Target, a bacterial response regulatory domain-containing protein: MRILVVDDSEPVREMLRMVLRSLGHEVVAAAGTGEEALAAYAQAHPDLVTLDISLPDISGVEVLRRLRALDPKARVIVITGNNSAVLAEQVRSLGALHLIEKPCGPAELMKALALVEGEPPA

Starting design, an 84-residue minibinder: SYKRRLRIAKDWVEKMKSFLASSGSPLFDGLEVKENEEGNVFFKVKSNGEVKGVVEVKESDTLEEAKEKIKAVFQKLLDLYMAQ

A model of the two together, with the target as the first chain:
């Protein structure tokens, strides 16, 4: 899959790029802010977004809302260090495909990606 | 500045380890990280008790050289993990 990675930490973005590449995917863009993520989505047309909630300019929840409003087919996996039932409910109601708790390793990413790849067409 | 470059390299190491370490992932099982008195950071990658790689991030490295070395360490860990 062609993936947009959104996380405010450069080392995390590079680590995710390397892991996703080893799993057979391509990171077509990486964004460190919510506004960068929205612009990169429109430019790259990724198959999937991995989205951090904690961003320096706007919340990842707001990024998810805007992505889903702009493209009803947007496929988003949320990665969060703040795993509350309220947040999980909120991102699920906005149409996130999956939510991963930070910290997460290659195995957790592999499971989440396998779930979205193996889904049959409706 | 020199202090900024060294801090960024160490921060990279700590953020990568922190992101993955508490997941219980075996990815970092073979990683040994030490800092000497001069501020150089050594990464030793081991598998089955054997040293598979050693990388030294030196105080004299540029920021980009340090980043490339740290990425090389992570790639080696990842290659060993994926081969299992």
């Amino acid at each position: 899959m062609r993936i947009l990675v959104v996380d405010d930490s450069e080392p995390v973005r590079e680590m995710l790029r390397m892991v996703l590449r080893s799993l057979g995917h391509e990171v077509v863009a990486a964004a460190g802010t919510g506004e960068e993520a929205l612009a990169a989505y429109a430019q790259a047309h990724p198959d999937l977004v991995t989205l951090d909630i904690s961003l320096p300019d706007i919340s990842g929840v707001e990024v998810l809302r805007r992505l889903r409003a702009l493209d009803p087919k947007a496929r988003v996996i949320v990665i969060t260090g703040n795993n509350s039932a309220v947040l999980a409910e909120q991102v699920r109601s906005l149409g996130a495909l999956h939510l991963i708790e930070k910290p997460c390793g290659p195995a957790e990413l592999m499971k989440a990606l396998a779930l979205v790849e193996g889904e049959p067409p409706a | 500045s020199y202090k900024r470059r060294l801090r960024i390299a160490k921060d990279w190491v700590e953020k990568m380890k922190s992101f993955l370490a508490s997941s219980g992932s075996p990815l970092f099982d073979g990683l040994e990280v030490k800092e000497n008195e001069e501020g150089n950071v050594f990464f030793k990658v081991k598998s089955n008790g054997e040293v598979k790689g050693v990388v030294e991030v030196k105080e004299s490295d540029t920021l980009e050289e340090a980043k490339e070395k740290i990425k090389a360490v992570f790639q080696k860990l990842l290659d060993l993990y994926m081969a299992q």

The site is a largely nonpolar patch on the target. A helix presents Pro11, Val12, Met15, Leu16, Met18 and Val19, with the acidic Glu10 and Glu14 alongside, and the loop from Lys102 to Gly105 borders it. The binder covers the patch with its two helices and the loop that follows the first. All structures and binding outcomes described here are computer predictions, not measurements.

The starting design serves as the first lead, and the first variant changes its tryptophan 12 to methionine, serine 22 to histidine and leucine 78 to phenylalanine. Trp12 lies against the target's Glu10, Pro11 and Glu14, Ser22 grazes target Pro103, and Leu78 rests on target Met18, Val19 and Ser22. This binder is predicted to underperform the current lead by a wide margin. It has no reliable bound structure, so the loss cannot be traced to one mutation.

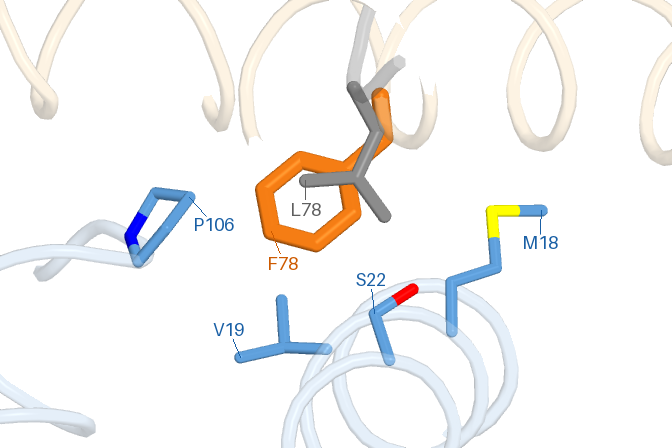
Leucine 78 to phenylalanine near target Met18, Val19 and Ser22, with the old side chain gray, the new one orange and target residues blue. Throughout, dashed lines are the polar contacts of just the one model drawn; the text counts only contacts that most of the models share.

The next variant combines leucine 20 to valine, leucine 78 to alanine and tyrosine 81 to valine. Leu20, in the binder's loop, touches target Met15 and Gly105, Leu78 covers target Met18, Val19 and Ser22, and Tyr81 brushes target Pro106 and Ala107. Together the mutations sharply reduce predicted binding, and the binder's placement becomes uncertain. All three side chains shrink, which may leave too little nonpolar surface against the target.

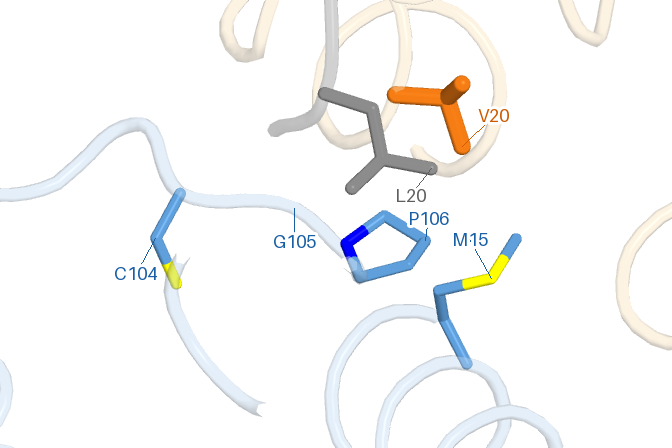
Leucine 20 to valine beside target Met15, Cys104, Gly105 and Pro106.

Changing only leucine 20 to serine tests the contact with target Met15 and Gly105 in isolation. The serine variant is expected to bind the target far worse, and no convincing complex emerges. A small hydroxyl-bearing side chain probably cannot replace leucine's hydrophobic cover over the methionine.

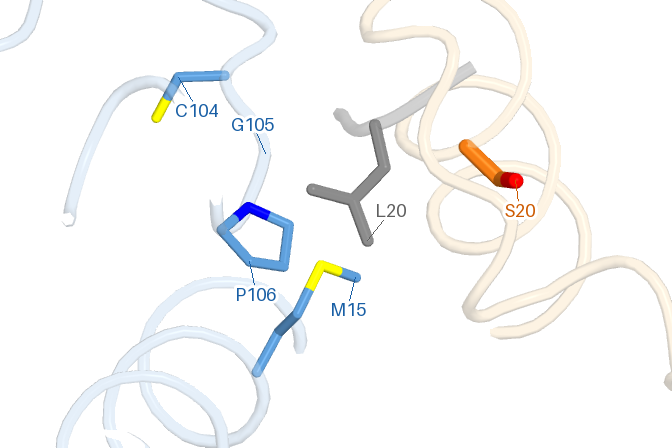
Leucine 20 to serine beside target Met15, Cys104, Gly105 and Pro106.

In the binder's second helix, phenylalanine 74 to valine replaces a ring that sits on target Met15, Met18 and Val19. The binder with valine roughly matches the current lead in predicted binding. Val74 still reaches both methionines but not Val19, suggesting that a smaller hydrophobic group can suffice here. With no clear gain, the mutation is not kept.

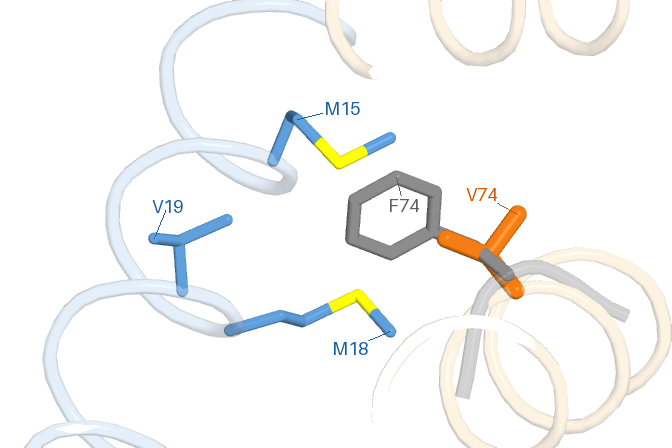
Phenylalanine 74 to valine against target Met15, Met18 and Val19.

Phenylalanine 19 to leucine comes next, with tyrosine 81 to histidine and methionine 82 to leucine. Phe19 nestles among the target's Val12, Met15, Leu16, Lys102 and Cys104, and its backbone hydrogen-bonds to that of Cys104. Tyr81 only skims target Pro106 and Ala107, as Met82 does target Ser22 and Leu23. In this binder, the mutations greatly reduce modelled binding and leave no dependable pose. Position 19 has the most contact to lose, though this variant cannot single it out.

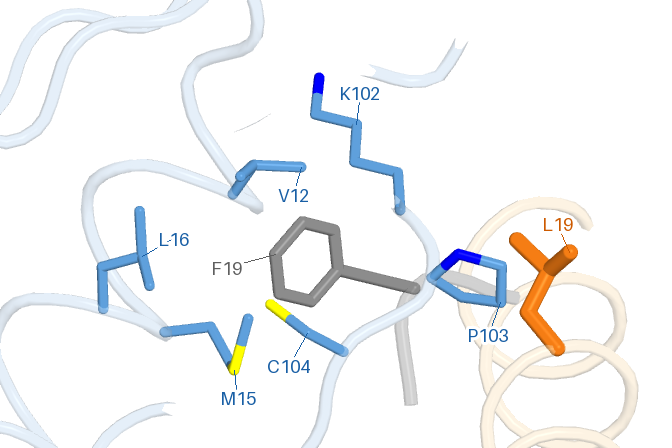
Phenylalanine 19 to leucine, overlaid on the earlier pose, among target Val12, Met15, Leu16 and Cys104.

Another variant carries methionine 16 to leucine, serine 23 to glycine and lysine 71 to valine. Met16 touches target Pro11 and Met15, Ser23 has no lasting contact, and Lys71 lies along target Glu14 and Met18. The variant is predicted to bind much worse, with its position on the target unresolved. Valine lacks lysine's reach and positive charge, and glycine may loosen the loop, but these effects cannot be separated.

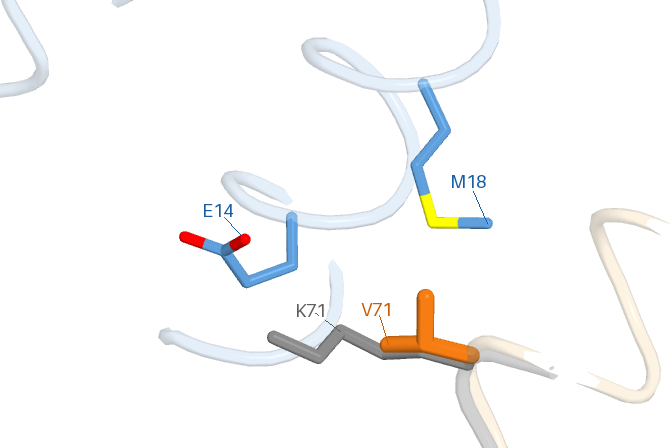
Lysine 71 to valine, overlaid on the earlier pose, near target Glu14 and Met18.

Three mutations then fall in the second helix: lysine 67 to glutamine, glutamine 75 to asparagine and leucine 78 to glutamine. Lys67 forms a salt bridge with target Glu10, Gln75 just reaches target Met18, and Leu78 sits over target Met18, Val19 and Ser22. This binder falls far short of the current lead in the prediction and has no trustworthy pose. Losing a charge pair and putting an amide on a nonpolar surface are both plausible costs.

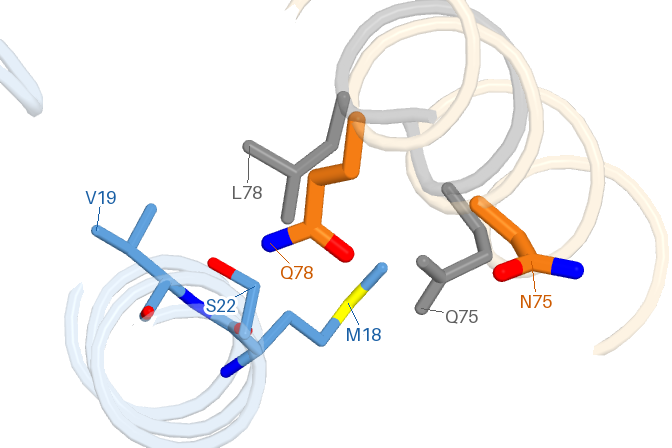
Leucine 78 to glutamine and glutamine 75 to asparagine, overlaid on the earlier pose, near target Met18, Val19 and Ser22.

Phenylalanine 19 to leucine now appears alone, removing the ring from between target Val12, Met15 and Leu16 and the Lys102 to Cys104 stretch. The mutation strongly reduces predicted binding, again without a reliable complex. Hydrophobicity alone is evidently not enough: leucine probably fills this space less well than a broad, flat ring.

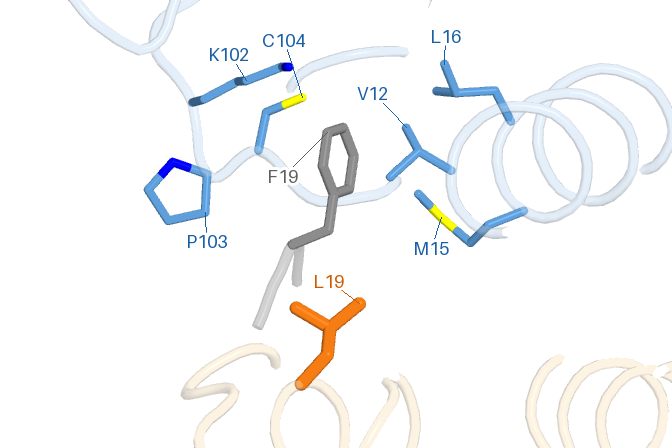
Phenylalanine 19 to leucine as a single mutation, overlaid on the earlier pose, among target Val12, Met15, Leu16 and Cys104.

Lysine 15 to threonine alters a first-helix residue that touches only target Pro11. The threonine variant is predicted to bind the target better and becomes the current lead. Thr15 contacts target Val12 and Met15 as well as Pro11, so its compact, branched side chain may fit more snugly. There is a trade, however. The binder's Phe19 loses its contact with target Lys102 and its hydrogen bond to Cys104, and its Leu20 leaves target Met15.

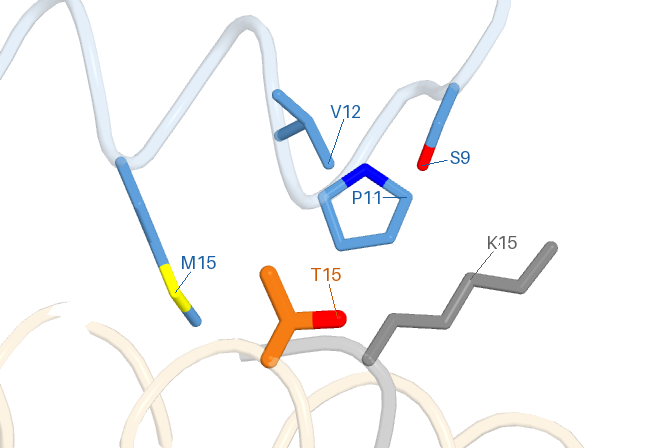
Lysine 15 to threonine near target Ser9, Pro11, Val12 and Met15.

This lead next receives phenylalanine 19 to methionine, lysine 67 to arginine and phenylalanine 74 to threonine. Phe19 contacts target Val12, Met15 and Leu16, Lys67 pairs with target Glu10, and Phe74 covers target Met15, Met18 and Val19. The resulting binder is expected to underperform the current lead severely, and its pose is uncertain. Arginine preserves the charge, so the loss of two aromatic rings is the likelier cause.

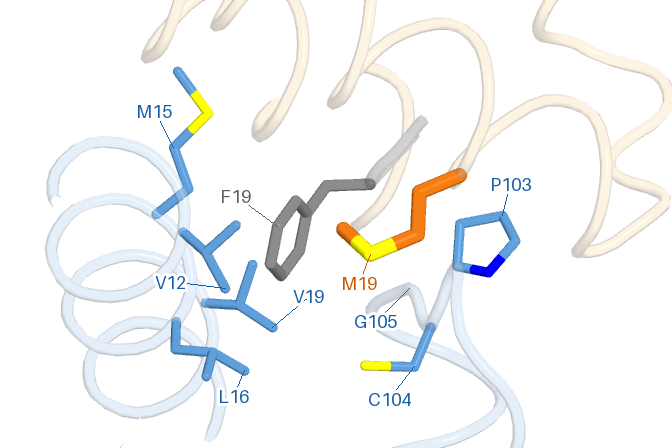
Phenylalanine 19 to methionine, overlaid on the earlier pose, near target Val12, Met15, Leu16 and Cys104.

The following variant makes tryptophan 12 to phenylalanine, threonine 15 to lysine and leucine 80 to glutamate. Trp12 touches target Glu10, Pro11 and Glu14, Thr15 touches target Pro11, Val12 and Met15, and Leu80 has no steady contact. In this binder, the mutations boost predicted binding, and all three are carried forward. Phe12 keeps target Glu10 and Pro11, the restored Lys15 touches only Pro11, and Glu80 stays off the target. The binder's Met16 gains target Pro11, Glu14 and Met18, while its Phe74 loses target Met18 and Val19. The smaller ring may give Met16 room to settle, but no mutation can take the credit alone.

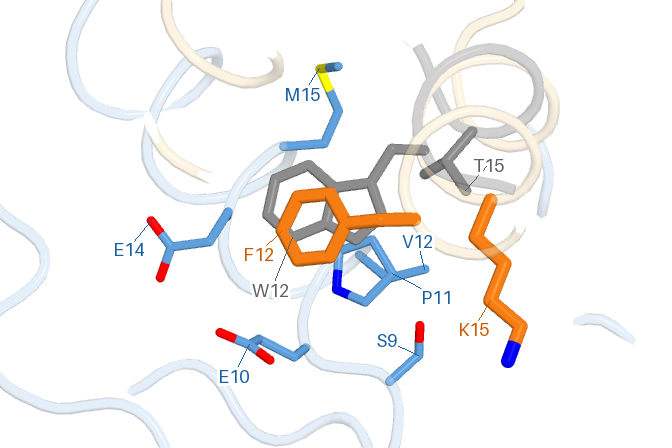
Tryptophan 12 to phenylalanine and threonine 15 to lysine along target Glu10, Pro11, Val12, Glu14 and Met15.

Tyrosine 2 to phenylalanine, lysine 46 to methionine and aspartate 79 to asparagine change three binder residues with no persistent target contact. This variant is predicted to bind the target better and takes over as the current lead. Asn79 lightly touches target Ser22, while Phe2 and Met46 remain off the interface. These contacts do not explain the gain, which might come from the binder's own fold or its charge distribution.

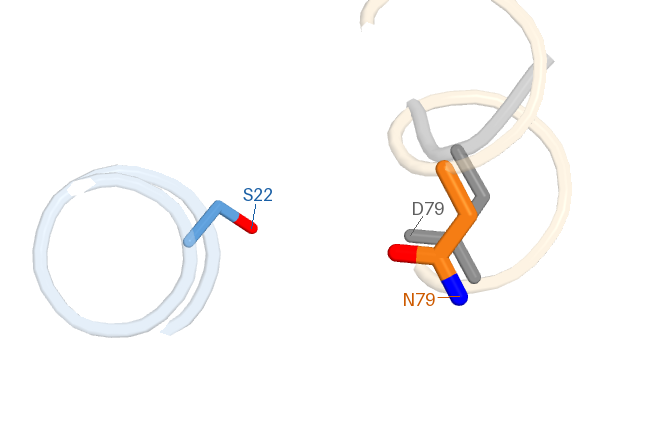
Aspartate 79 to asparagine near target Ser22.

Phenylalanine 12 to asparagine, phenylalanine 19 to leucine and phenylalanine 74 to methionine are then made together. In the current lead, Phe12 meets target Glu10 and Pro11, and Phe74 meets target Met15. Phe19 again has its full set of neighbours from the starting design, including the hydrogen bond to target Cys104. This binder is modelled as far weaker than the current lead, with no credible pose. That agrees with the earlier result for leucine at position 19, although the other two mutations may contribute.

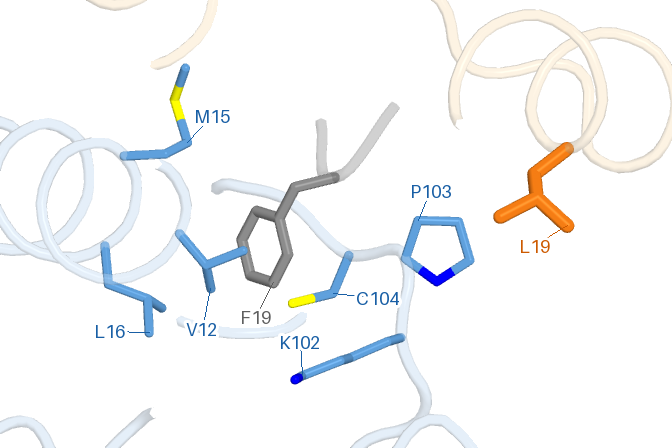
Phenylalanine 19 to leucine, overlaid on the earlier pose, beside target Val12, Met15, Leu16 and Lys102 to Cys104.

Phenylalanine 19 to tryptophan is tried with glutamine 75 to threonine and methionine 82 to lysine. Phe19 spans the target's helix and loop, while Gln75 now rests on target Met18 and Met82 on target Pro106. The combination reduces computed binding considerably. Trp19 retains target Val12, Met15, Leu16 and Cys104 but loses Lys102 and the backbone hydrogen bond. Thr75 scarcely reaches target Met18, and Lys82 shifts to target Ser22, hydrogen-bonding to its backbone. The larger ring may hold the two backbones apart, though it is only one of three changes.

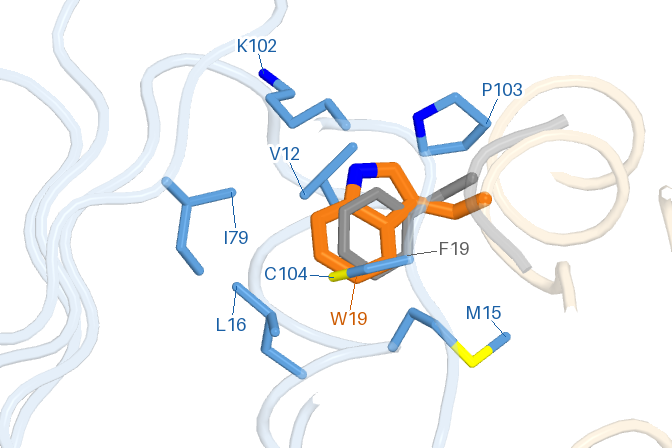
Phenylalanine 19 to tryptophan among target Val12, Met15, Leu16, Ile79 and Lys102 to Cys104.

Phenylalanine 19 to tyrosine adds just a hydroxyl to the ring lying against target Val12, Met15, Leu16, Lys102 and Cys104. The tyrosine variant is predicted to bind far worse. Tyr19 touches target Val12 and Pro103 and hydrogen-bonds to the Cys104 backbone, but gives up Met15 and Leu16. The binder's Met16 also loses target Glu14 and Met18, and a few new contacts elsewhere do not appear to compensate. The hydroxyl is probably hard to bury here and displaces the ring.

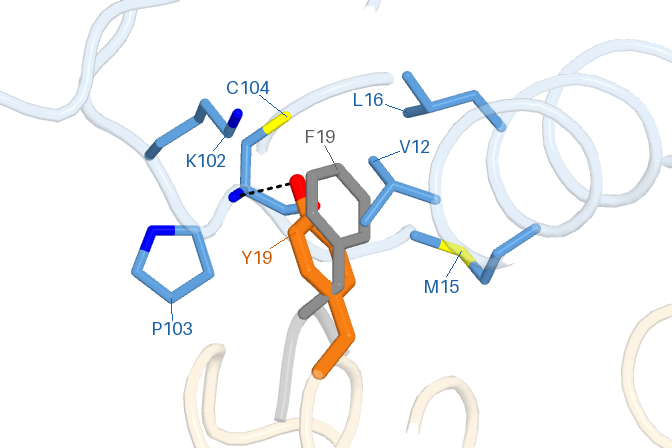
Phenylalanine 19 to tyrosine among target Val12, Met15, Leu16 and Lys102 to Cys104.

The next set is lysine 15 to tyrosine, lysine 71 to leucine and tyrosine 81 to phenylalanine. Lys15 touches target Pro11, Lys71 lies on target Met18 and Glu14 and forms a salt bridge with the latter, and Tyr81 rests on target Pro106. This binder is expected to trail the current lead by a long way. Its pose shifts: Tyr15 finds no steady contact, Leu71 keeps only target Met18, and Phe81 stays on target Pro106. The binder's Phe12 and Met16 also lose contacts. The missing salt bridge and the bulk at position 15 may both unsettle this end of the interface.

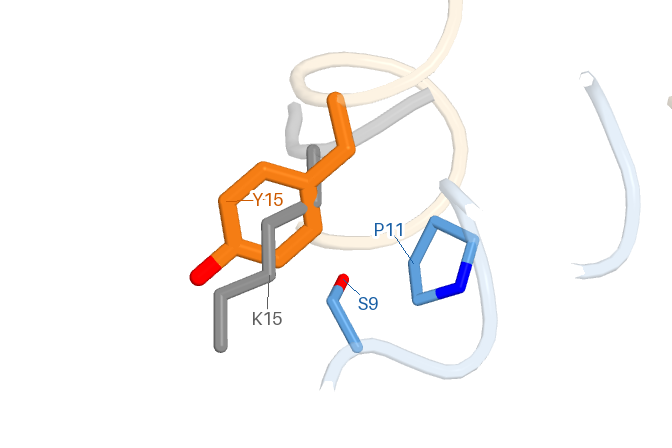
Lysine 15 to tyrosine near target Ser9 and Pro11.

Another variant joins phenylalanine 12 to leucine, phenylalanine 19 to tyrosine and leucine 78 to tyrosine. Phe12 covers target Glu10 and Pro11, Phe19 sits between target Met15 and Cys104, and Leu78 lies on target Met18 and Val19. These mutations cut predicted binding steeply, and no well-defined complex results. Tyrosine at position 19 is already costly by itself, so little can be concluded about the other two.

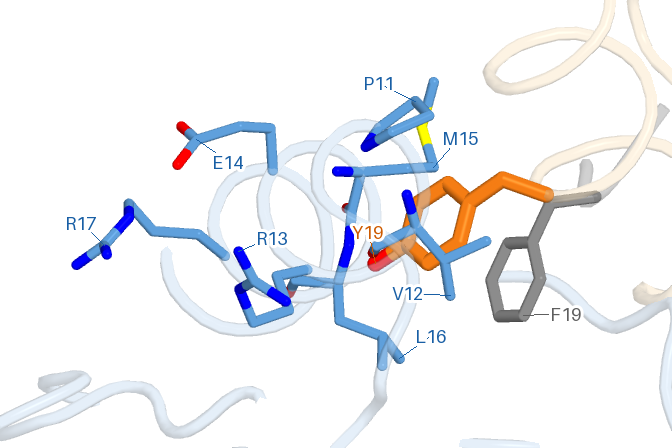
Phenylalanine 19 to tyrosine, overlaid on the earlier pose, with target residues Pro11 through Arg17.

Methionine 16 to glutamine changes a side chain that stretches across target Pro11, Glu14, Met15 and Met18. The glutamine variant is predicted to bind the target much worse. Gln16 keeps target Pro11 and Met15 and adds a hydrogen bond to the Pro11 backbone, but loses Glu14 and Met18. The new bond probably does not repay the lost packing and the cost of stripping water from an amide.

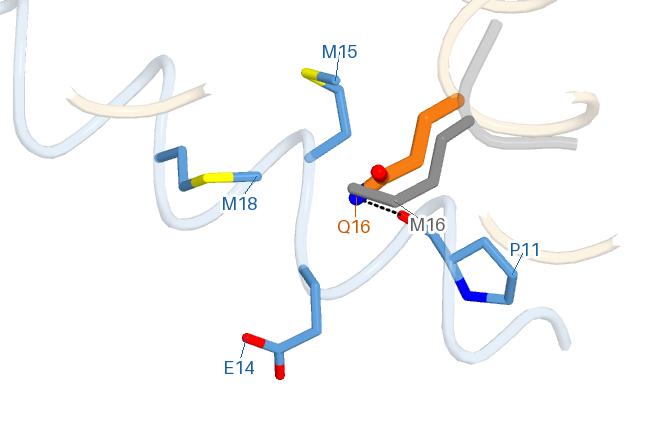
Methionine 16 to glutamine against target Pro11, Glu14, Met15 and Met18.

Alanine 21 to leucine enlarges a binder loop residue that touches target Pro103 and makes backbone hydrogen bonds with target Cys104 and Gly105. The binder with leucine is predicted to underperform the current lead substantially. Leu21 contacts target Pro103 and Cys104, but those hydrogen bonds disappear. So do the bonds from binder Phe19 to target Cys104 and from binder Ser23 to target Glu108. The extra bulk likely pries the two loops apart.

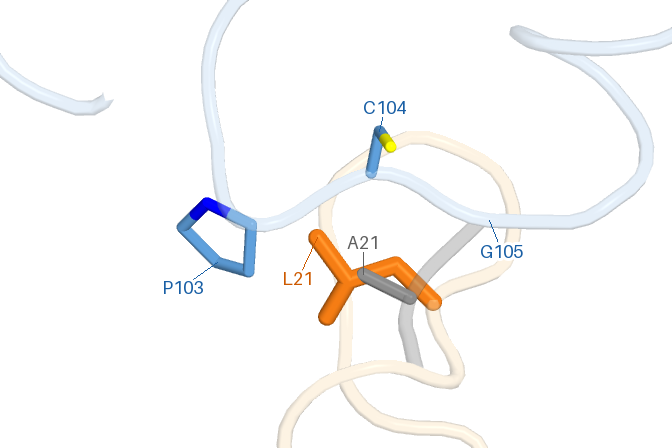
Alanine 21 to leucine beside target Pro103, Cys104 and Gly105.

The best design overall carries tyrosine 2 to phenylalanine, tryptophan 12 to phenylalanine, lysine 46 to methionine, aspartate 79 to asparagine and leucine 80 to glutamate, with position 15 back at lysine. It is predicted to bind far better than the starting design, and its interface is modelled with confidence.

Its sequence: SFKRRLRIAKDFVEKMKSFLASSGSPLFDGLEVKENEEGNVFFKVMSNGEVKGVVEVKESDTLEEAKEKIKAVFQKLLNEYMAQ

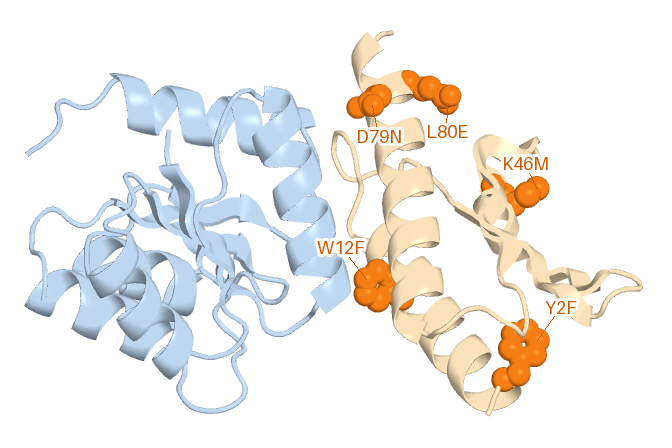
The final complex, with the target pale blue, the binder pale orange and side chains that differ from the start shown as orange spheres.

Against this target, the predictions favor a closely fitted hydrophobic centre. Binder position 19 prefers phenylalanine, set among target Val12, Met15, Leu16 and Cys104. Leucine and tyrosine each do poorly there alone, as do the combinations containing methionine or tryptophan. Nonpolar side chains are favored around target Met15, with methionine at binder position 16 and leucine at 20, while a small alanine at 21 appears to let the binder's backbone pair with target Cys104 and Gly105.

There is more latitude elsewhere. Binder position 74 accepts valine or phenylalanine in the starting design, position 15 holds threonine or lysine in improved designs, and Phe12 arrives as part of a favorable set. The best design also keeps Leu78 over target Met18 and Val19, and Lys67 and Lys71 paired with target Glu10 and Glu14, though these positions are never tested alone. The changes the predictions most clearly warn against are reshaping the ring at binder position 19, putting polar groups at 16 or 20, and adding bulk at 21.